User: The target is a bacterial DUF3223 domain-containing protein.

Target sequence: MARGRPVILKTRSFDKKGDASKYFAEMLNRYRPGETVSEEDALDLASLLERHPESVEKIGDGIHHFEVQAADYATQCFRVVRLDGTWDKFSYHTCISTEPALVD

Starting nanobody, numbered sequentially: EVQLVESGGGLVQPGGSLRLSCAASGFTISSYSMSWVRQAPGKGLEWIGTINLIGMIYYNPSLKSLVTISRDNSKNTLYLQMNSLRAEDTATYYCAASTALVAVRSIEYLDYWGQGTTVTVSS

Predicted structure:
Amino acid sequence: MARGRPVILKTRSFDKKGDASKYFAEMLNRYRPGETVSEEDALDLASLLERHPESVEKIGDGIHHFEVQAADYATQCFRVVRLDGTWDKFSYHTCISTEPALVD
Amino acid sequence: EVQLVESGGGLVQPGGSLRLSCAASGFTISSYSMSWVRQAPGKGLEWIGTINLIGMIYYNPSLKSLVTISRDNSKNTLYLQMNSLRAEDTATYYCAASTALVAVRSIEYLDYWGQGTTVTVSS
């Protein structure tokens, strides 16, 4: 069996995808809907969001901060708040499962 | 006191290359999103690219093949490498900083600006 692939972010690295999933699940659970994510956690989220297949669209002109919002079935998720005040939600699972493309 | 000082501008022939520097003082560049912006004579501001505080780099798609942004945190200095210069690249080049977590292609959210360094591309 090939070993699990690492998740390498600018801010930190994980040996395998399961480790990254646990880290961000625990991060999310430290917040309630409506709360703003701390500056320290936001660095990890910004680095993670770059992996998202729609990262360009979700980041827009830039990231102001992150929040936690309510989601379906009494769950919650992260949302990115852009510099122009607009926002979008995103799945950290999607960010982790997507392999980054090679760049020049 | 926050200061950004661009240098390295000058006269260069078409097809040439030039590396601009932006020395920062009064703050640490790795704590900010740093951008290069240019203004050709008689024209508006044109965003060139941004390196954010976590090291991700974004470029204006129309300039991506011509420019490279880098930084040296130990020297607190931002760089812009420009290649294959043309007369249309004649401009004043500014570096600028934003307190945003990530800044991409947005000029209106740049909080601190340098005075600029002039690049003239002429035969």

All structures and binding outcomes here are predicted rather than measured.

What does p.Arg105Ser + p.Tyr109Val do in the nanobody's CDR3?

Reply: The mutant ranks lower than the starting design, which remains the baseline. Arg105 originally forms a salt bridge with target Asp61, and Tyr109 rests against target Leu83. The shorter replacements may forfeit both, but no reliable pose emerges to show it.

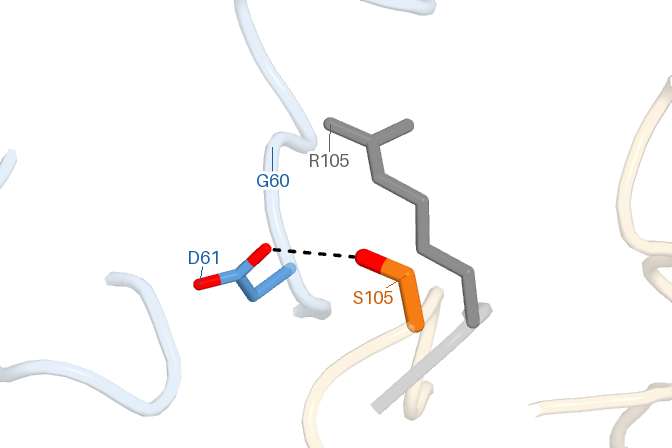
The p.Arg105Ser site beside target Gly60 and Asp61, with the old side chain gray, the new one orange and target residues blue. Here and below, any dashes link polar atoms that lie close in one sampled model; the description keeps to bonds found in a majority of the models.

User: What about p.Leu101Gly + p.Tyr109Asn?

Reply: It scores far below the baseline. Binder Leu101 nestles against target Ala42, Ala46, Ile63 and Phe66, with a backbone hydrogen bond to Ile63. The mutant's placement is uncertain. Glycine probably leaves this hydrophobic patch uncovered, though replacing Tyr109 may also matter.

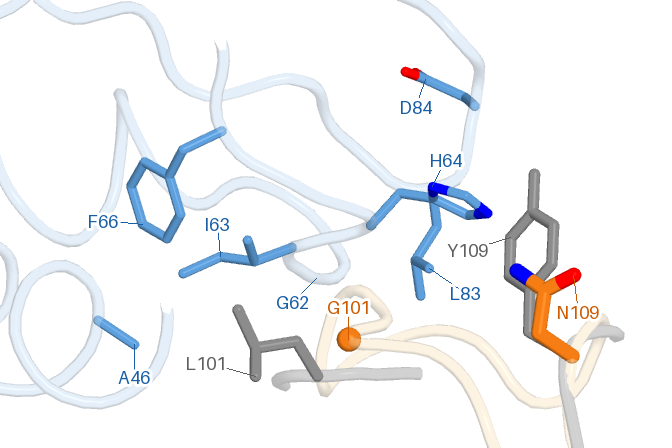
The p.Leu101Gly + p.Tyr109Asn mutant overlaid on the baseline pose, near target Ile63, Phe66 and Leu83.

User: And p.Gly55Ala + p.Leu101Arg?

Reply: This also ranks far lower, without a dependable pose. Gly55 in CDR2 only grazes target Lys10 in the baseline. Arginine would bring a charge into Leu101's nonpolar surroundings, a plausible penalty that cannot be separated from alanine's effect.

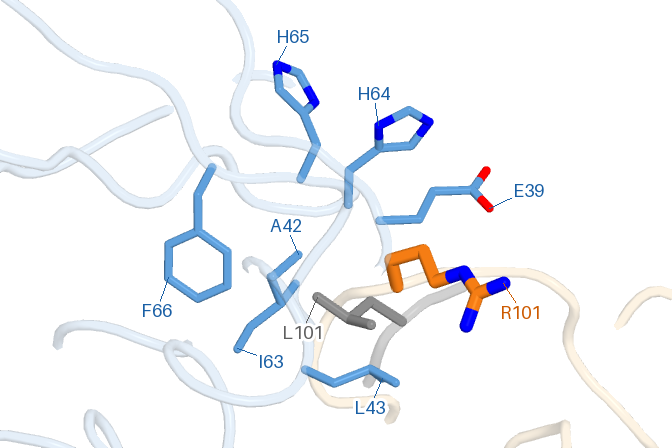
The p.Leu101Arg substitution overlaid on the baseline pose, near target Ala42, Ile63 and Phe66.

User: How does p.Ile54Leu + p.Tyr58Asn + p.Tyr109Val fare?

Reply: It ranks lower. In the baseline's CDR2, Ile54 lies against the target helix at Leu43, Ala46 and Ser47, while Tyr58 hydrogen-bonds to target Glu50. Reshaping one side chain and shortening two may loosen the fit, but the new contacts are unresolved.

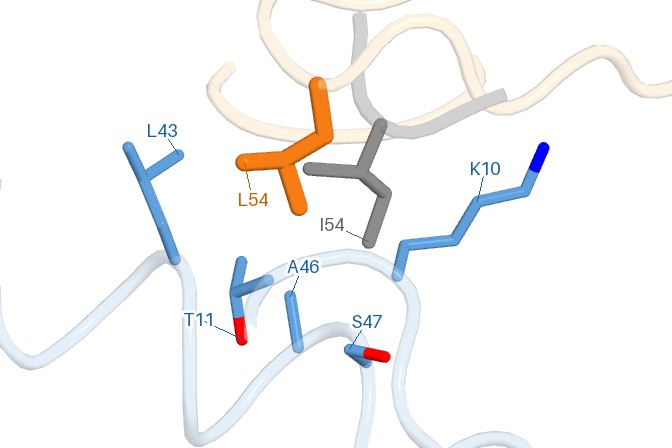
The p.Ile54Leu site beside target Leu43, Ala46 and Ser47.

User: What does p.Tyr109Arg do alone?

Reply: The mutant scores below the baseline and cannot be placed reliably. Tyrosine's broad, uncharged ring presumably suits the nonpolar target Leu83 better than a flexible, charged side chain.

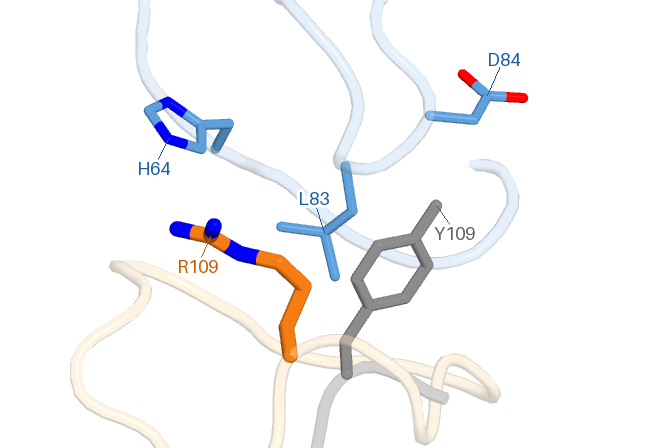
The p.Tyr109Arg site beside target His64, Leu83 and Asp84.

User: And p.Leu53Tyr + p.Tyr109His?

Reply: That pair ranks lower. It enlarges the residue touching target Leu43 and puts a smaller, more polar ring in the position facing target Leu83. Without a trustworthy pose, the cause stays open.

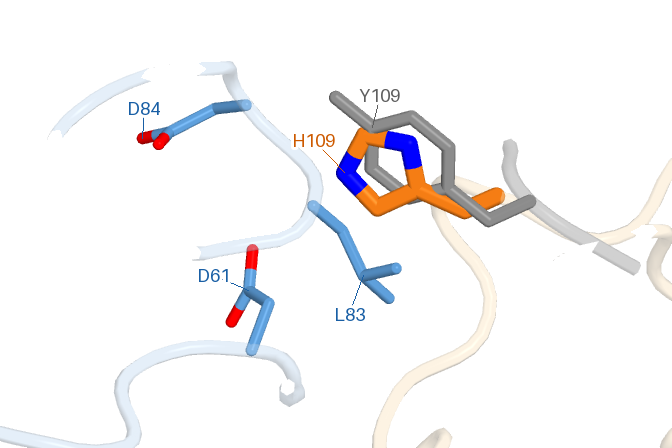
The p.Tyr109His site near target Asp61, Leu83 and Asp84.

User: What happens with p.Met56Ser + p.Leu101Ile + p.Val104Asn?

Reply: It ranks higher and becomes the baseline. Ser56 hydrogen-bonds to target Glu50, where methionine merely leaned on Lys10 and Glu50. Asn104 keeps valine's contacts with target Asp61 and adds a hydrogen bond to the Gly60 backbone. Ile101 holds onto target Ile63 but loses leucine's other packing. The new polar contacts may explain the gain, though no substitution is isolated.

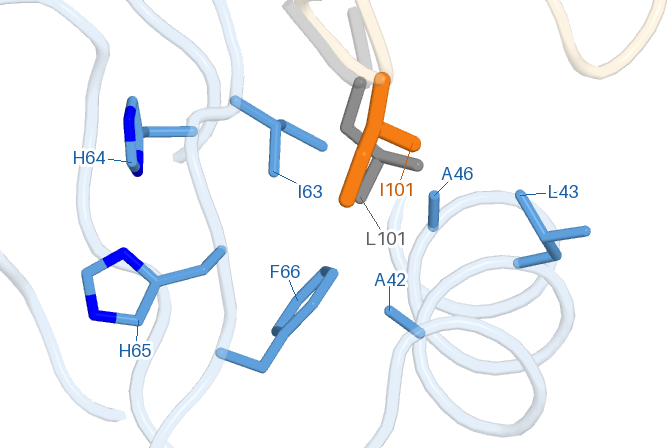
The p.Leu101Ile site among target Ala42, Ala46, Ile63 and Phe66.

User: How about p.Leu53Arg + p.Val102Met?

Reply: This scores far above the baseline, and both substitutions carry forward. Arg53 preserves the contact with target Leu43 while adding a salt bridge to Glu39. Met102 retains valine's packing and backbone hydrogen bond with target Ile63, and also reaches Ala46, Glu50, Ile59 and Gly62. Charge pairing and broader packing could both contribute.

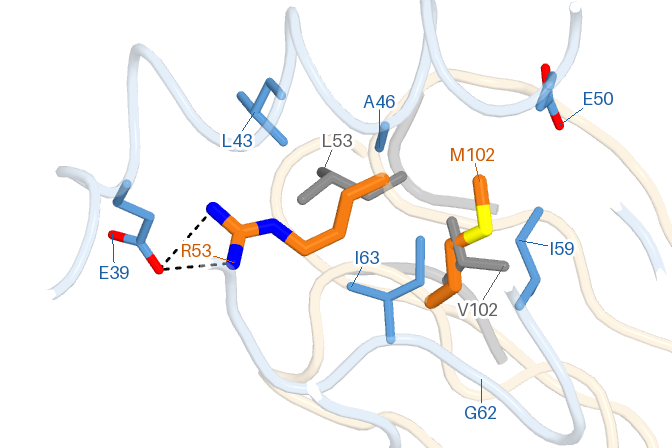
The p.Leu53Arg + p.Val102Met sites with target Glu39, Leu43, Ile59 and Ile63.

User: What comes of p.Arg53Leu + p.Met102Phe + p.Tyr109Lys?

Reply: It ranks far lower. Leu53 still touches target Leu43, but the Glu39 salt bridge disappears. Phe102 loses methionine's contacts with target Ala46 and Glu50, perhaps because a rigid ring adapts less well. Lys109 still meets target Leu83, but not His64, which tyrosine touches in this baseline.

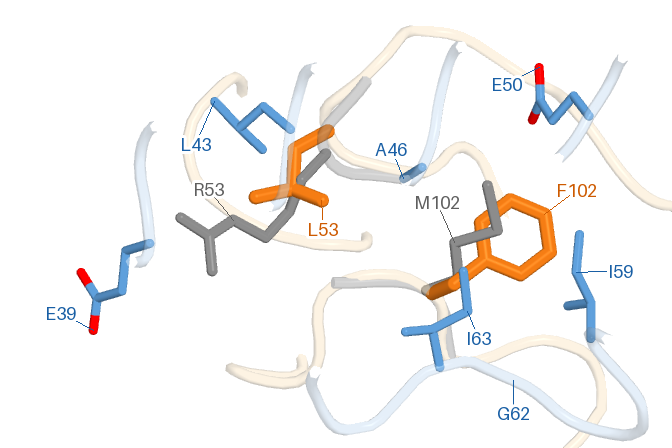
The p.Arg53Leu + p.Met102Phe sites with target Glu39, Ala46, Glu50 and Ile63.

User: And p.Ala103Gly?

Reply: The mutant ranks higher and is the new baseline. Alanine only brushes target Asp61 and Leu83, and glycine only brushes Gly62. Nearby, binder Ala100, Ile101 and Asn104 pick up contacts with target Leu83, His64 and Gly60, respectively, while others lapse, including Asn104's backbone bond to target Asp61. Glycine's flexibility may let the loop settle better.

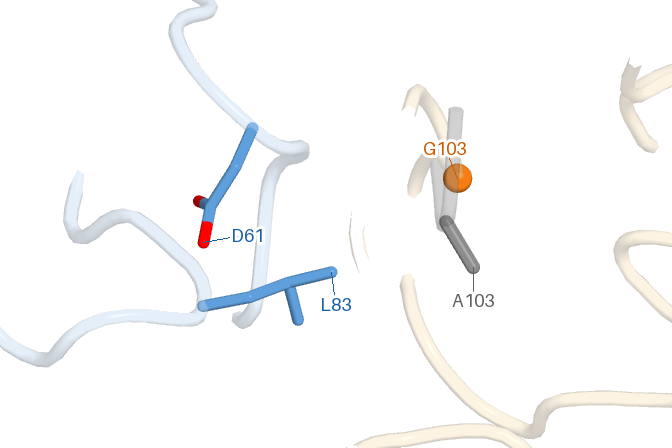
The p.Ala103Gly site near target Asp61 and Leu83.

User: What does p.Asn104Trp do?

Reply: It scores far below the baseline. Tryptophan lies against target Val56 and Gly60 and makes a backbone bond to Asp61, but lacks asparagine's hydrogen bond to Gly60. Binder Met102, Arg105 and Ser106 also lose contacts, suggesting that the bulky ring disturbs the loop.

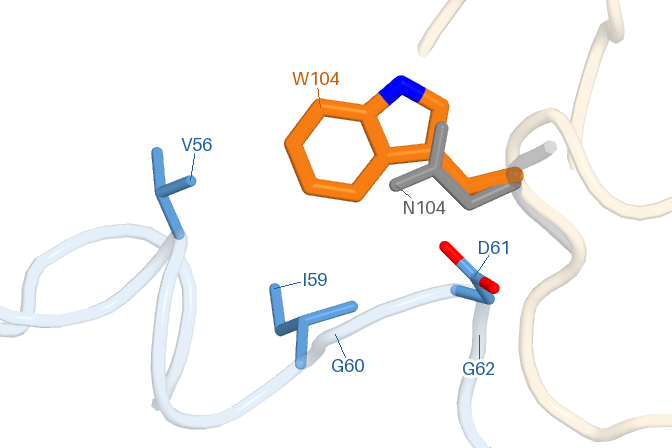
The p.Asn104Trp site beside target Val56, Gly60 and Asp61.

User: How does p.Ser56Ala + p.Ile101Leu + p.Asn104Gly compare?

Reply: It ranks far lower. Ala56 cannot make serine's hydrogen bonds, now to target Lys10 and Glu50, and Gly104 loses the bond to target Gly60. Leu101 trades target Glu39 and His64 for Leu43 and Phe66. The missing polar contacts are a plausible cause, though the effects are entangled.

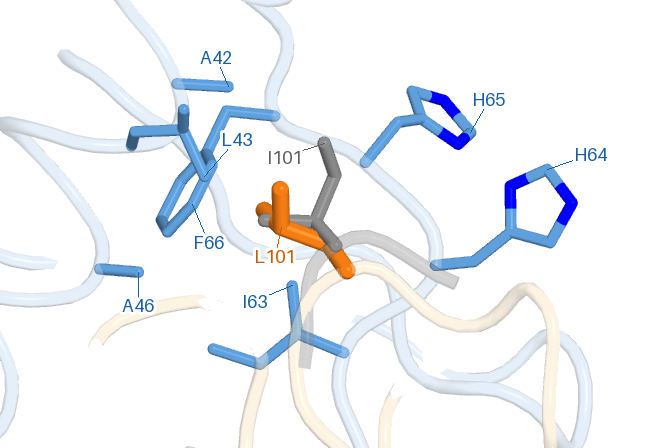
The p.Ile101Leu site among target Ala42, Leu43, Ile63 and Phe66.

User: What about p.Ser106Phe?

Reply: This one scores below the baseline. Serine touches target Asp61 and Leu83 and forms a backbone hydrogen bond with Asp61. Phenylalanine keeps only the Asp61 packing, so its bulk may pull the backbone out of alignment.

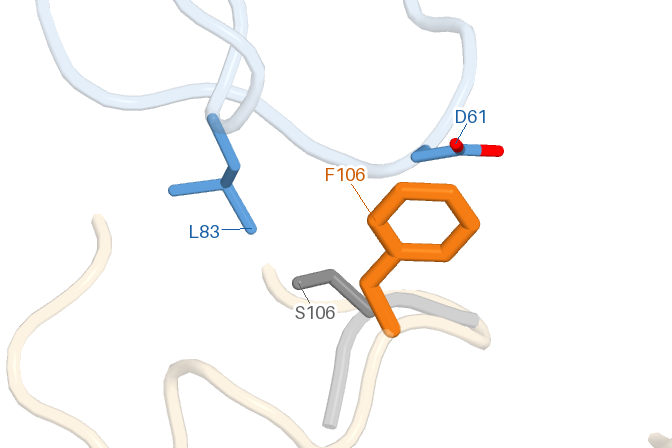
The p.Ser106Phe site beside target Asp61 and Leu83.

User: And p.Ser56Glu + p.Ile101Gly?

Reply: The pair ranks far lower, with no convincing pose. Glu56 might be repelled by target Glu50, while glycine removes the side chain that meets target Glu39, Ala42, Ile63 and His64.

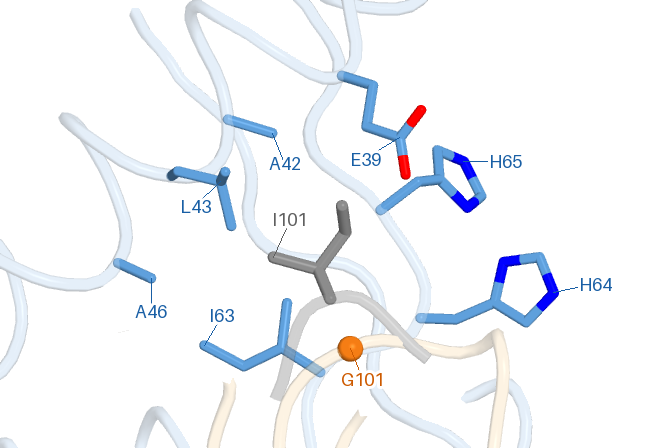
The p.Ile101Gly substitution overlaid on the baseline pose, near target Glu39, Ala42, Ile63 and His64.

User: What happens with p.Arg53Leu + p.Ile101Gly + p.Asn104Val?

Reply: It scores far below the baseline, and the nanobody shifts on the target. Leu53 has no lasting contact to replace the salt bridge, Gly101 only skims the surface, and Val104 meets target Leu83 instead of Gly60 and Asp61. Losing several anchors together probably permits the movement.

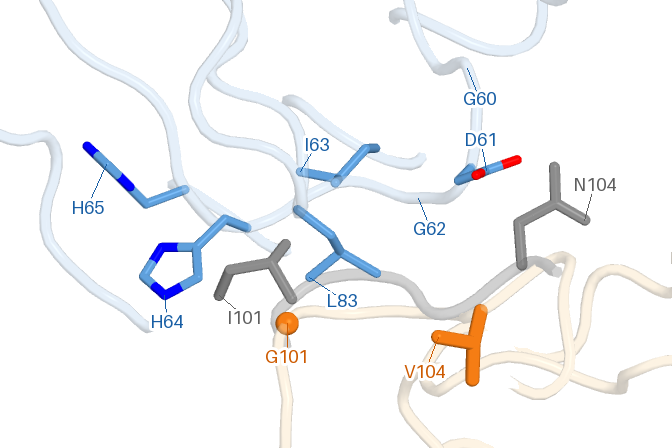
The p.Ile101Gly + p.Asn104Val sites with target Gly60, Asp61, Ile63 and Leu83.

User: How about p.Tyr58Leu + p.Tyr109Asp?

Reply: The mutant ranks far lower. Leu58 lacks the hydroxyl for tyrosine's hydrogen bond to target Glu50. Asp109 still touches target Leu83, but sets a charge against a nonpolar side chain, and binder Ala100 loses its contact there. Either substitution could be responsible.

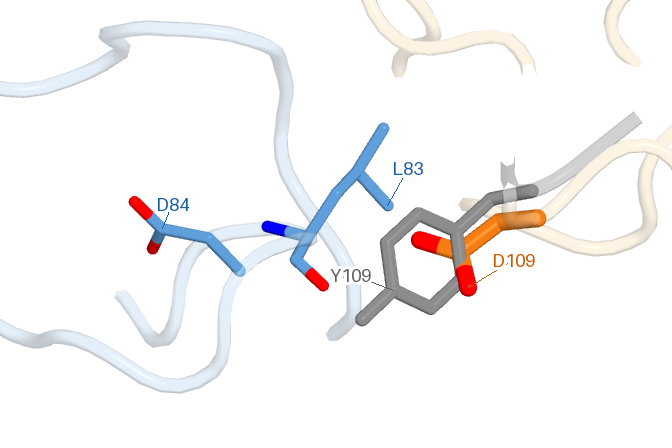
The p.Tyr109Asp site beside target Leu83 and Asp84.

User: Which design ranks highest overall?

Reply: The one carrying p.Leu53Arg + p.Met56Ser + p.Leu101Ile + p.Val102Met + p.Ala103Gly + p.Val104Asn. It scores far above the start, with a confidently predicted interface.

Final sequence: EVQLVESGGGLVQPGGSLRLSCAASGFTISSYSMSWVRQAPGKGLEWIGTINRIGSIYYNPSLKSLVTISRDNSKNTLYLQMNSLRAEDTATYYCAASTAIMGNRSIEYLDYWGQGTTVTVSS

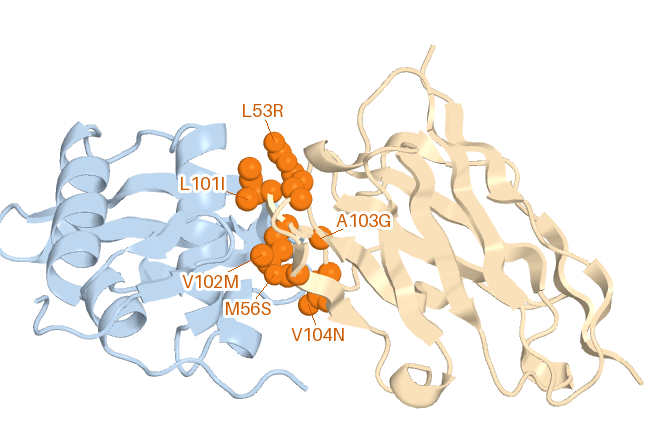
The whole final complex, with the target pale blue, the binder pale orange and substituted side chains as orange spheres.

User: What does this target want from a binder?

Reply: In CDR2, the predictions favor Arg53 pairing with target Glu39, hydrophobic Ile54 against the helix, and hydroxyl-bearing Ser56 and Tyr58 bonding to target Glu50.

In CDR3, they favor nonpolar Ile101 and long, flexible Met102, both backbone-bonded to target Ile63, followed by glycine at 103. Compact, polar Asn104 and Ser106 engage the target backbone at Gly60 and Asp61, and Tyr109 covers target Leu83. Several of these preferences rest on combined substitutions.

The predictions disfavor bulky rings at binder positions 104 and 106 and arginine at 109. Less directly, they argue against glycine or arginine at 101 and against giving up the polar contacts at 53, 56 and 58.